The surface this minibinder covers runs from a helix, across several strands and out into the loops of its target, a DUF4258 domain-containing protein from Bacillota. The helix offers positive charges, the strands offer aromatic and hydrophobic side chains, and the loops carry charges of both signs.

The target sequence: MKGLITINDFPYNINDLKNACKNKKIIWKEHATQRLLQRKILRDEVIQCVLNGEIIENYISDKPFASCLVFGYRGIDKPLHVVCSFDDEYIYIITAYIPDTIKFYDDLKTRKEN

The 84-residue starting binder: MKYAPEAIEVLRQLRGMTWEQQMAFFAELFRKHDEEEREVARRGELTGEVKARMQALLGQYQIIHRDIIAGDIEFDDEFFASLQ

The predicted pose of the binder on its target:
């Protein structure tokens, strides 16, 4: 069965991620810093994405903690995908990228099966 | 970035897998890494050098996992040639 667990996954709630952002409890992983620079994505754009976003995938086996994929917008008609985790206080930004329709359907939320 | 031989082998094994197969592969890879680390520690062999090597390798596995999620890796001959 190809079950992707989206919205309301056990380890994380989108409101917890949003609250961490609102309270400025954000840790930027070094990989995220490198990829944001390469992809010309501003940290403020990542924060905006999470603040208006929803969890669309979970990576329960990720290390050191489970992570999730957040879909949201960094501006009008400017979608973004953010991979992050949460430790009960801080959101950890692991990476971010601009989604396209190569790997996702037109909603940019549903991953294409190969 | 320069991948360790073990990480290059992981990339080779991931070639040809579907998304679901790749995610299952990472779940097992991470579980086996944790099990190995605990076993090494139980034997009293998790020294500074051994620990540093195991942590560095895990870090490379994490980077590959994240780059696959982002769609940054095309598993073609050009990519694999670039790892040399």
């Amino acid at each position: 069965m190809k079950g992707l667990i989206t919205i309301n996954d056990f380890p994380y709630n989108i409101n917890d991620l949003k609250n961490a952002c609102k309270n400025k409890k954000i840790i930027w992983k070094e990989h995220a810093t490198q990829r944001l620079l390469q992809r010309k994505i501003l940290r403020d754009e990542v924060i905006q994405c999470v603040l208006n976003g929803e969890i669309i995938e979970n990576y329960i086996s990720d290390k050191p903690f489970a992570s999730c994929l957040v879909f949201g917008y960094r501006g009008i008609d400017k979608p973004l995908h953010v991979v992050c985790s949460f430790d009960d206080e801080y959101i950890y930004i692991i990476t971010a990228y601009i989604p396209d329709t190569i790997k996702f359907y037109d909603d940019l939320k549903t991953r294409k099966e190969n | 970035m320069k991948y360790a031989p073990e990480a290059i082998e992981v990339l080779r094994q991931l070639r040809g897998m579907t998304w679901e197969q790749q995610m299952a592969f990472f779940a097992e890879l991470f579980r086996k890494h944790d099990e190995e680390e605990r076993e090494v520690a139980r034997r009293g062999e998790l020294t500074g050098e051994v620990k540093a090597r195991m942590q560095a390798l895990l870090g490379q596995y994490q980077i590959i996992h994240r780059d696959i999620i982002a769609g940054d890796i095309e598993f073609d001959d050009e990519f694999f040639a670039s790892l040399q």

All structures and outcomes here were predicted by computation, and none was measured in an experiment.

At the start, the binder's third helix and the loop after it supplied most of the interface. Its Asp67 and Asp72 formed salt bridges with target Arg35 and Arg39, while its Arg66, Ile69 and Ala70 lay against the strands. From the second helix, Trp19 reached target Arg111, and Phe30 and Asp34 met target Lys63. Each variant was made from the best design so far, called the parent.

Consider I63A/A70S/D72H. Relative to the parent, predicted affinity was sharply lowered, and no reliable bound structure emerged. Binder Ile63 had only grazed the target helix, but Ala70 had rested on target Tyr97 and Asp72 had paired with target Arg39. Histidine lacks the negative charge for that pairing, a plausible cost, though the mutations were not tested separately.

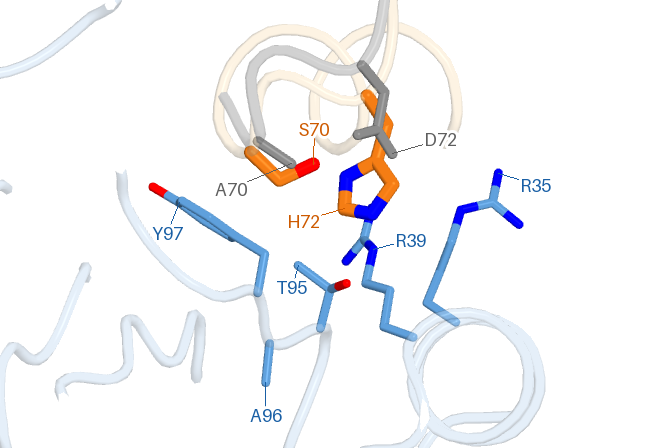
D72H and A70S overlaid on the parent's pose near target Arg39 and Tyr97, with old side chains gray, new ones orange and target residues blue. The close-ups each come from a single predicted structure, whose polar contacts are dashed; the text follows the consensus of the predictions, so the two can differ.

H65Y/I69L/Q84N yielded a binder predicted to grip the target far less firmly than the parent. It could not be placed with confidence. Binder His65 had touched target Asp62 and Ile69 had leaned on target Tyr59, while Gln84 had no lasting contact. Leucine keeps isoleucine's size but branches differently, so that shape, or the bulkier tyrosine, may have fitted poorly.

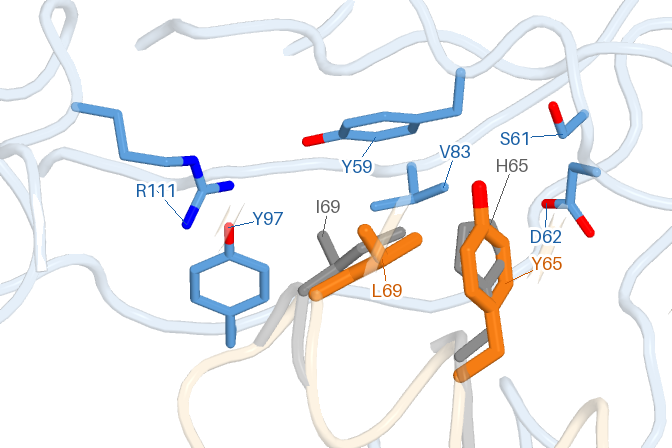
I69L and H65Y near target Tyr59, Asp62 and Tyr97.

T18L/W19P/H65K versus the parent: much weaker in the prediction, with no dependable pose. Binder Thr18 and Trp19 had lain against target Asn114 and Arg111. Proline removes the broad aromatic face that can stack on an arginine, and any attraction between the new Lys65 and target Asp62 was evidently insufficient to rescue the variant.

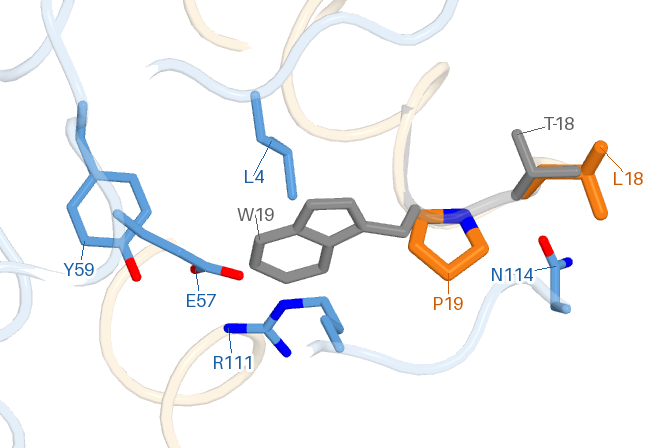
W19P and T18L overlaid on the parent's pose near target Arg111 and Asn114.

Next, A27Y/I69L/A70L was examined. Predicted binding was greatly diminished, and the binder found no clear position. Its Ala27 had skimmed target Ser61, and its Ile69 and Ala70 had covered target Tyr59 and Tyr97. Replacing both alanines with large side chains may have crowded the interface.

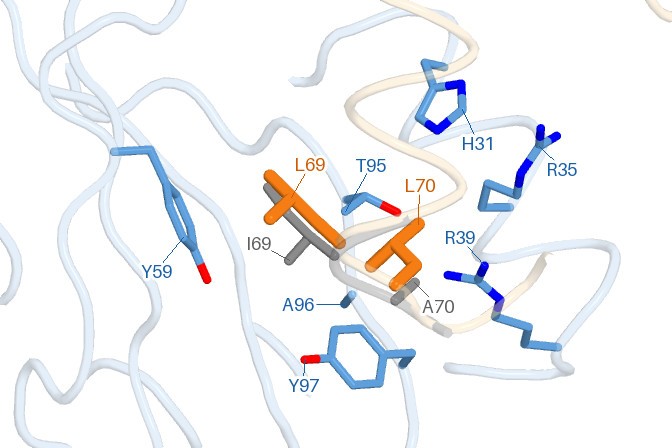
I69L and A70L overlaid on the parent's pose near target Tyr59 and Tyr97.

Consider W19F/I63T/H65M. Predicted affinity was raised, and this variant became the parent. Binder Phe19 kept the contact with target Arg111, Met65 kept the one with target Asp62, and both now also reached target Tyr59. Thr63 brushed the target helix as lightly as isoleucine had. A compact ring and a flexible, nonpolar methionine both suit a tyrosine's face, so better packing there is a reasonable explanation.

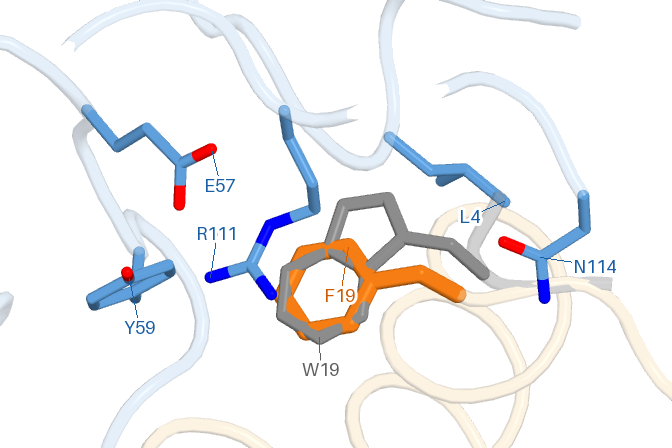
W19F near target Tyr59 and Arg111.

T18Q/M23I/F30R gave a binder expected to hold the target much less firmly, with no trustworthy bound structure. In the parent, Thr18 had touched target Asn114, Met23 had just reached target Tyr59, and Phe30 had lain along target Lys63. An arginine at position 30 would bring like charges together, which may have contributed.

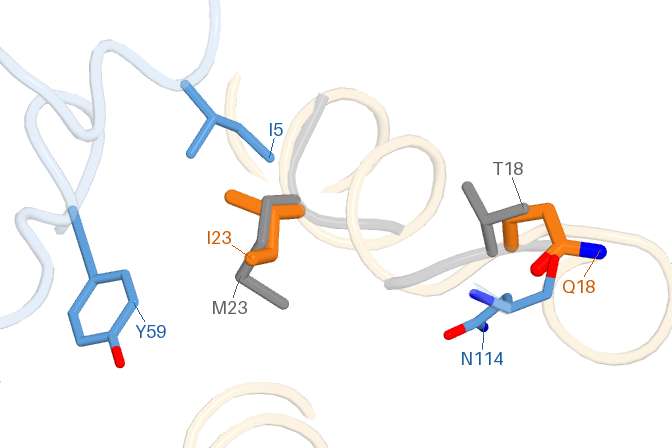
T18Q and M23I overlaid on the parent's pose near target Tyr59 and Asn114.

A24G/R66K/D72E against the parent: far weaker as modelled, with the pose unresolved. Binder Arg66 had packed against target His31 and Ile94 and bonded to target Asp62 and the Lys63 backbone. Lysine keeps the charge but loses arginine's flat, hydrogen-bonding tip, and glutamate lengthens the side chain that had paired with target Arg39. Binder Ala24 made no steady contact, though glycine could have loosened its helix.

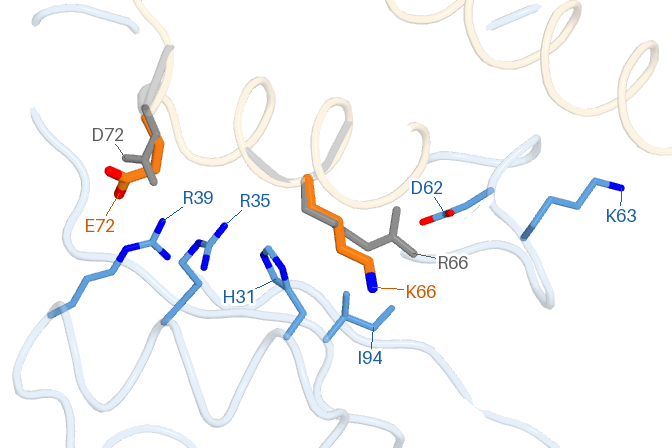
R66K and D72E overlaid on the parent's pose near target His31, Arg39 and Asp62.

With T18S/M23K/T63A, computed binding was heavily diminished, and no convincing complex formed. The replaced residues had modest roles: binder Thr18 lay on target Asn114, while Met23 and Thr63 only skirted the surface. Putting a charged lysine near target Tyr59 may have been costly, but the old contacts do not readily explain so large a drop.

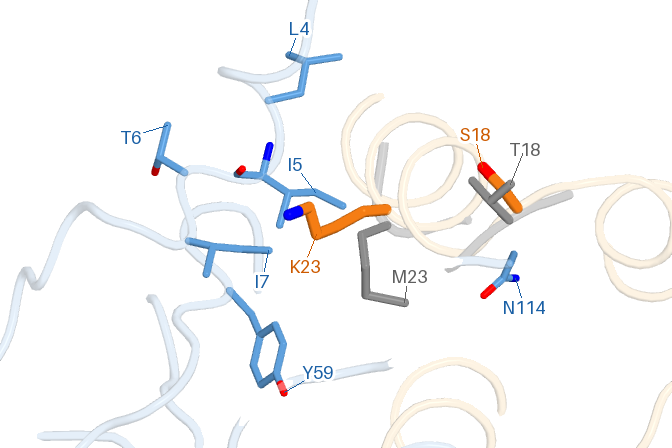
M23K and T18S overlaid on the parent's pose near target Leu4, Tyr59 and Asn114.

Take D34W/D67Y/I69K. Predicted affinity fell far below the parent's, and the binder's placement became uncertain. These mutations removed the acids that had paired with target Lys63 and Arg35, and put a charge where isoleucine had covered target Tyr59. Any of those changes could have hurt on such a positive surface.

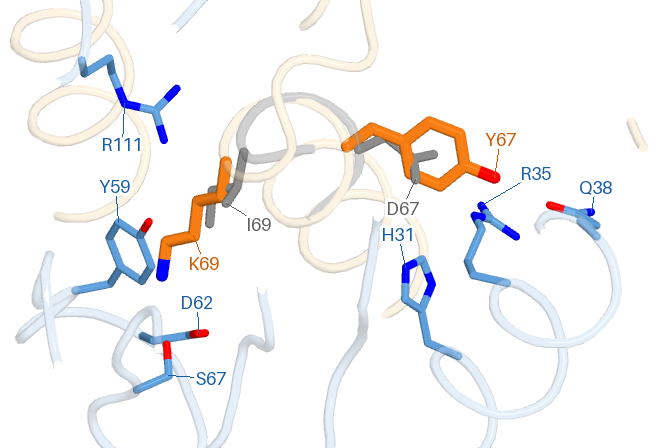
D67Y and I69K overlaid on the parent's pose near target Arg35 and Tyr59.

F19Y/D67W yielded a binder predicted to grip far less firmly. Its Tyr19 made hydrogen bonds to target Glu57 and Arg111, and its Met23 took over the packing against target Tyr59. However, Trp67 scarcely reached target Arg35, where aspartate had formed a salt bridge, and binder Arg66 let go of target His31 and the Lys63 backbone. Those losses apparently outweighed the new bonds.

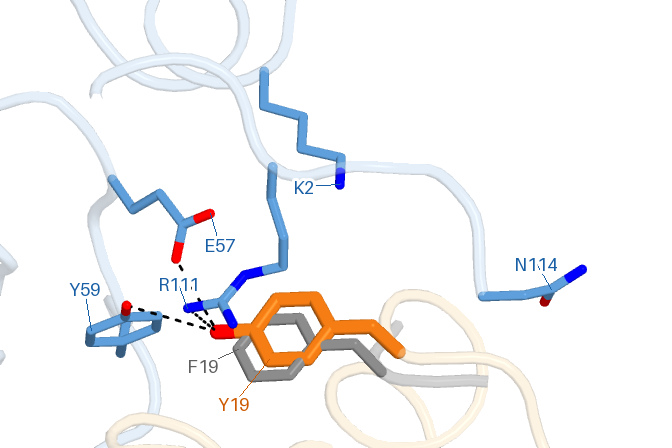
F19Y near target Glu57, Tyr59 and Arg111.

F19H/A70Y/D72E versus the parent: much weaker by prediction, without a credible pose. Histidine is smaller and more polar than the phenylalanine that had met target Tyr59 and Arg111. Tyrosine needs far more room than alanine beside target Tyr97, and glutamate may have misaligned the salt bridge to target Arg39.

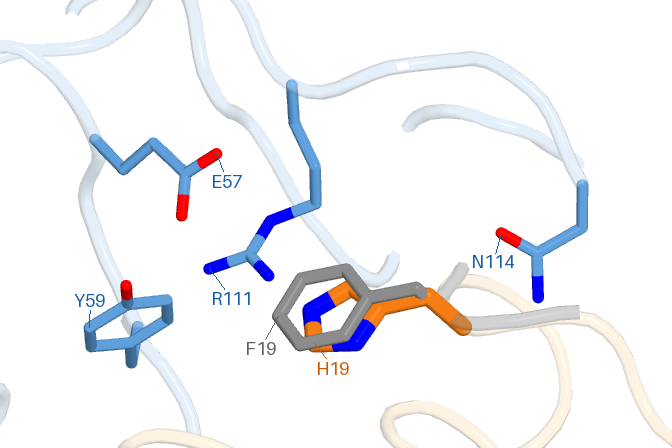
F19H overlaid on the parent's pose near target Tyr59 and Arg111.

Then E20K/T63I/R66Y was examined. Predicted binding was enhanced, making this the new parent. Binder Tyr66 gave up arginine's bonds to target Asp62 and Lys63, but hydrogen-bonded to target Ser67 and packed against Val83 and Ile94 on the target's strands. The restored Ile63 settled against target His31, while Lys20 had no stable partner.

The pose shifted too. Binder Phe30 moved from target Lys63 to target Ile60 and Phe65, and binder Leu58 also reached that phenylalanine. Binder Gln62 and Met65 lost their links to target Lys63 and Asp62, respectively. An aromatic ring plausibly suited the hydrophobic strand surface, although the gain cannot be assigned to it alone.

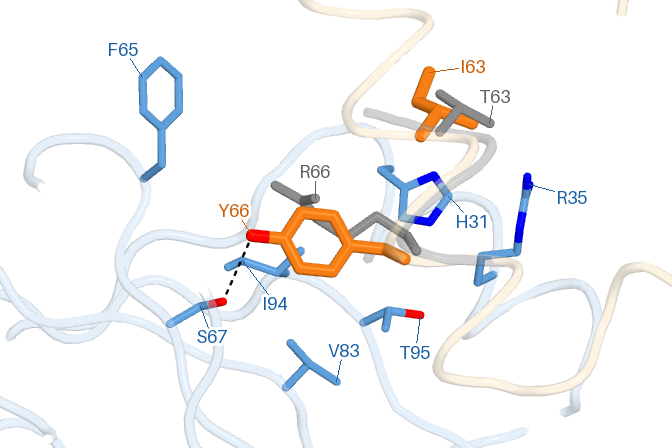
R66Y and T63I near target His31, Ser67, Val83 and Ile94.

Consider F19W/A27L/I69Q. Relative to the new parent, modelled affinity was greatly lowered. Binder Phe19 had touched target Leu4, Tyr59 and Arg111, with a backbone hydrogen bond to target Asn114, whereas tryptophan kept only Arg111. Binder Leu27 made merely glancing contact. Gln69 still lay on target Tyr59, but its polar amide was probably a poorer partner for the ring than isoleucine.

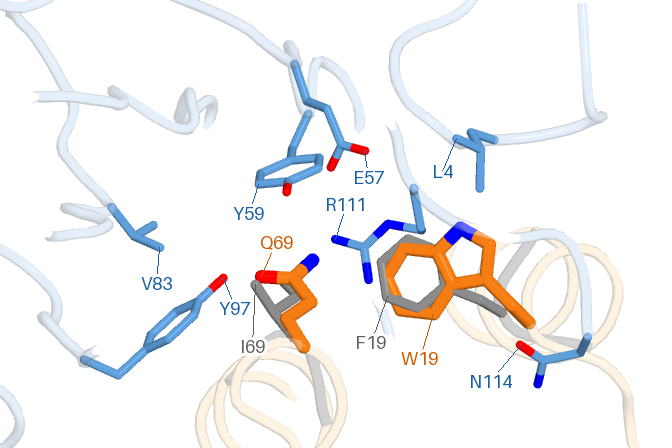
F19W and I69Q near target Leu4, Tyr59 and Arg111.

F19E/M65V produced a binder expected to hold on far less firmly, and its bound position was unclear. Glutamate might seem a match for target Arg111, but it cannot replace a ring's packing against target Leu4 and Tyr59. Valine is also shorter than the methionine that had reached target Ile60, and less comfortable in a helix.

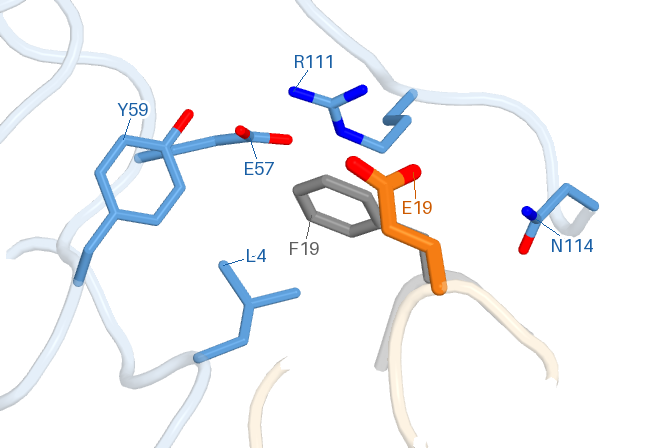
F19E overlaid on the parent's pose near target Leu4, Tyr59 and Arg111.

F26I/I69N/D72Y against the parent: far weaker as computed, again with no settled complex. Binder Phe26 had only brushed target Ile60. The likelier costs were a polar asparagine facing target Tyr59 and the loss of the negative charge beside target Arg39.

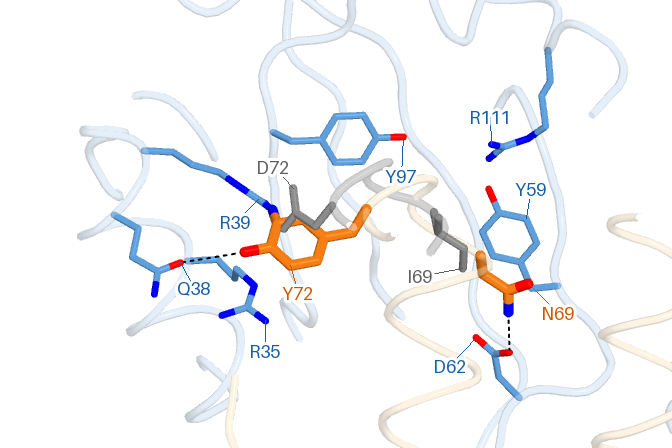
I69N and D72Y near target Arg39, Tyr59 and Tyr97.

When F19G/F30L/Y66F was examined, predicted binding was severely diminished. Binder Gly19 had no side chain to continue the packing at that position, and Leu30 kept target Phe65 but lost target Ile60. Binder Phe66 packed much as tyrosine had, but lacked the hydroxyl that bonded to target Ser67. A new salt bridge from binder Asp72 to target Arg35 did not compensate. With so much packing removed alongside it, the hydroxyl's own value remained unknown.

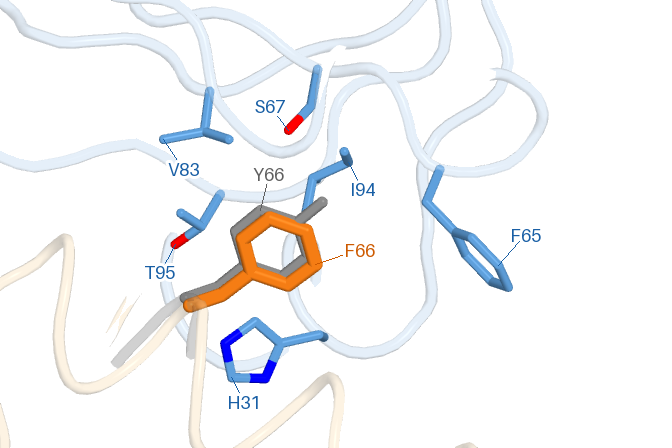
Y66F near target Ser67, Val83 and Ile94.

Consider F30Y/I63T. Predicted affinity was raised, and both mutations were kept. Binder Tyr30 lay along target Ser61, Asp62 and Lys63, where phenylalanine had faced target Ile60 and Phe65, and Thr63 preserved the contact with target His31. Binder Gln62 gained hydrogen bonds to target Asp62 and the Lys63 backbone, and Met65 returned from target Ile60 to Asp62. In exchange, binder Phe19 lost target Tyr59 and Leu58 lost target Phe65. Tyrosine's more polar ring may have suited this polar target loop, though neither mutation was tried alone.

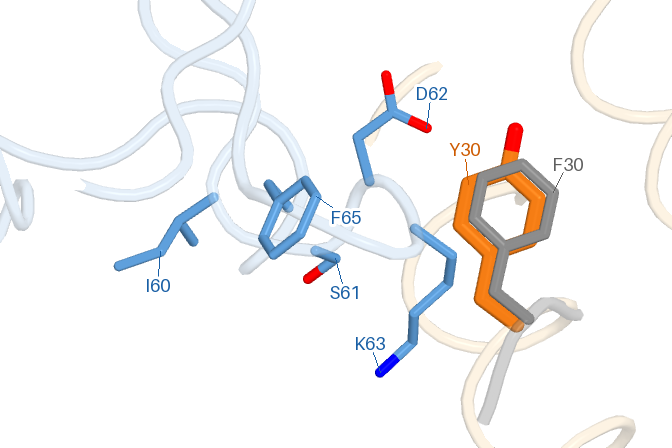
F30Y near target Ser61, Asp62 and Lys63.

That variant was the best overall. It differed from the start by W19F/E20K/F30Y/I63T/H65M/R66Y and was predicted to bind far better, with a confidently modelled interface.

The final sequence: MKYAPEAIEVLRQLRGMTFKQQMAFFAELYRKHDEEEREVARRGELTGEVKARMQALLGQYQTIMYDIIAGDIEFDDEFFASLQ

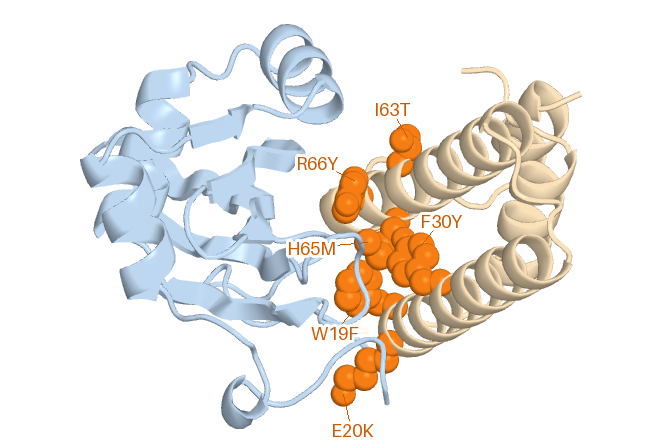
The final complex, with the target pale blue, the binder pale orange and side chains that differ from the start as orange spheres.

For this target, the predictions favored acidic side chains around a closely packed center. Binder Asp34, Asp67 and Asp72 paired with target Lys63, Arg35 and Arg39, respectively. Against the strands, the favored residues were a hydrophobic isoleucine at binder position 69 for target Tyr59, a small alanine at 70 for target Tyr97, and a tyrosine at 66. In the final model, that tyrosine packed against target His31, Asp62 and Ile94, and its hydrogen bond went to Asp62.

Along the target's Ser61 to Lys63 loop, the predictions favored binder Tyr30, a hydrogen-bonding Gln62 and a flexible Met65. They preferred a plain phenylalanine ring at binder position 19 beside target Arg111, with binder Lys20 and Met23 covering target Leu4. Binder position 63 was more forgiving, since both threonine and isoleucine appeared in improved variants.

The predictions disfavored variants that replaced the interface aspartates, even with glutamate at 72, or that enlarged Ala70, substituted Ile69, or made position 19 polar or nonaromatic. Because mutations always came in groups, these are patterns across variants, and the cost of any single change remains an inference.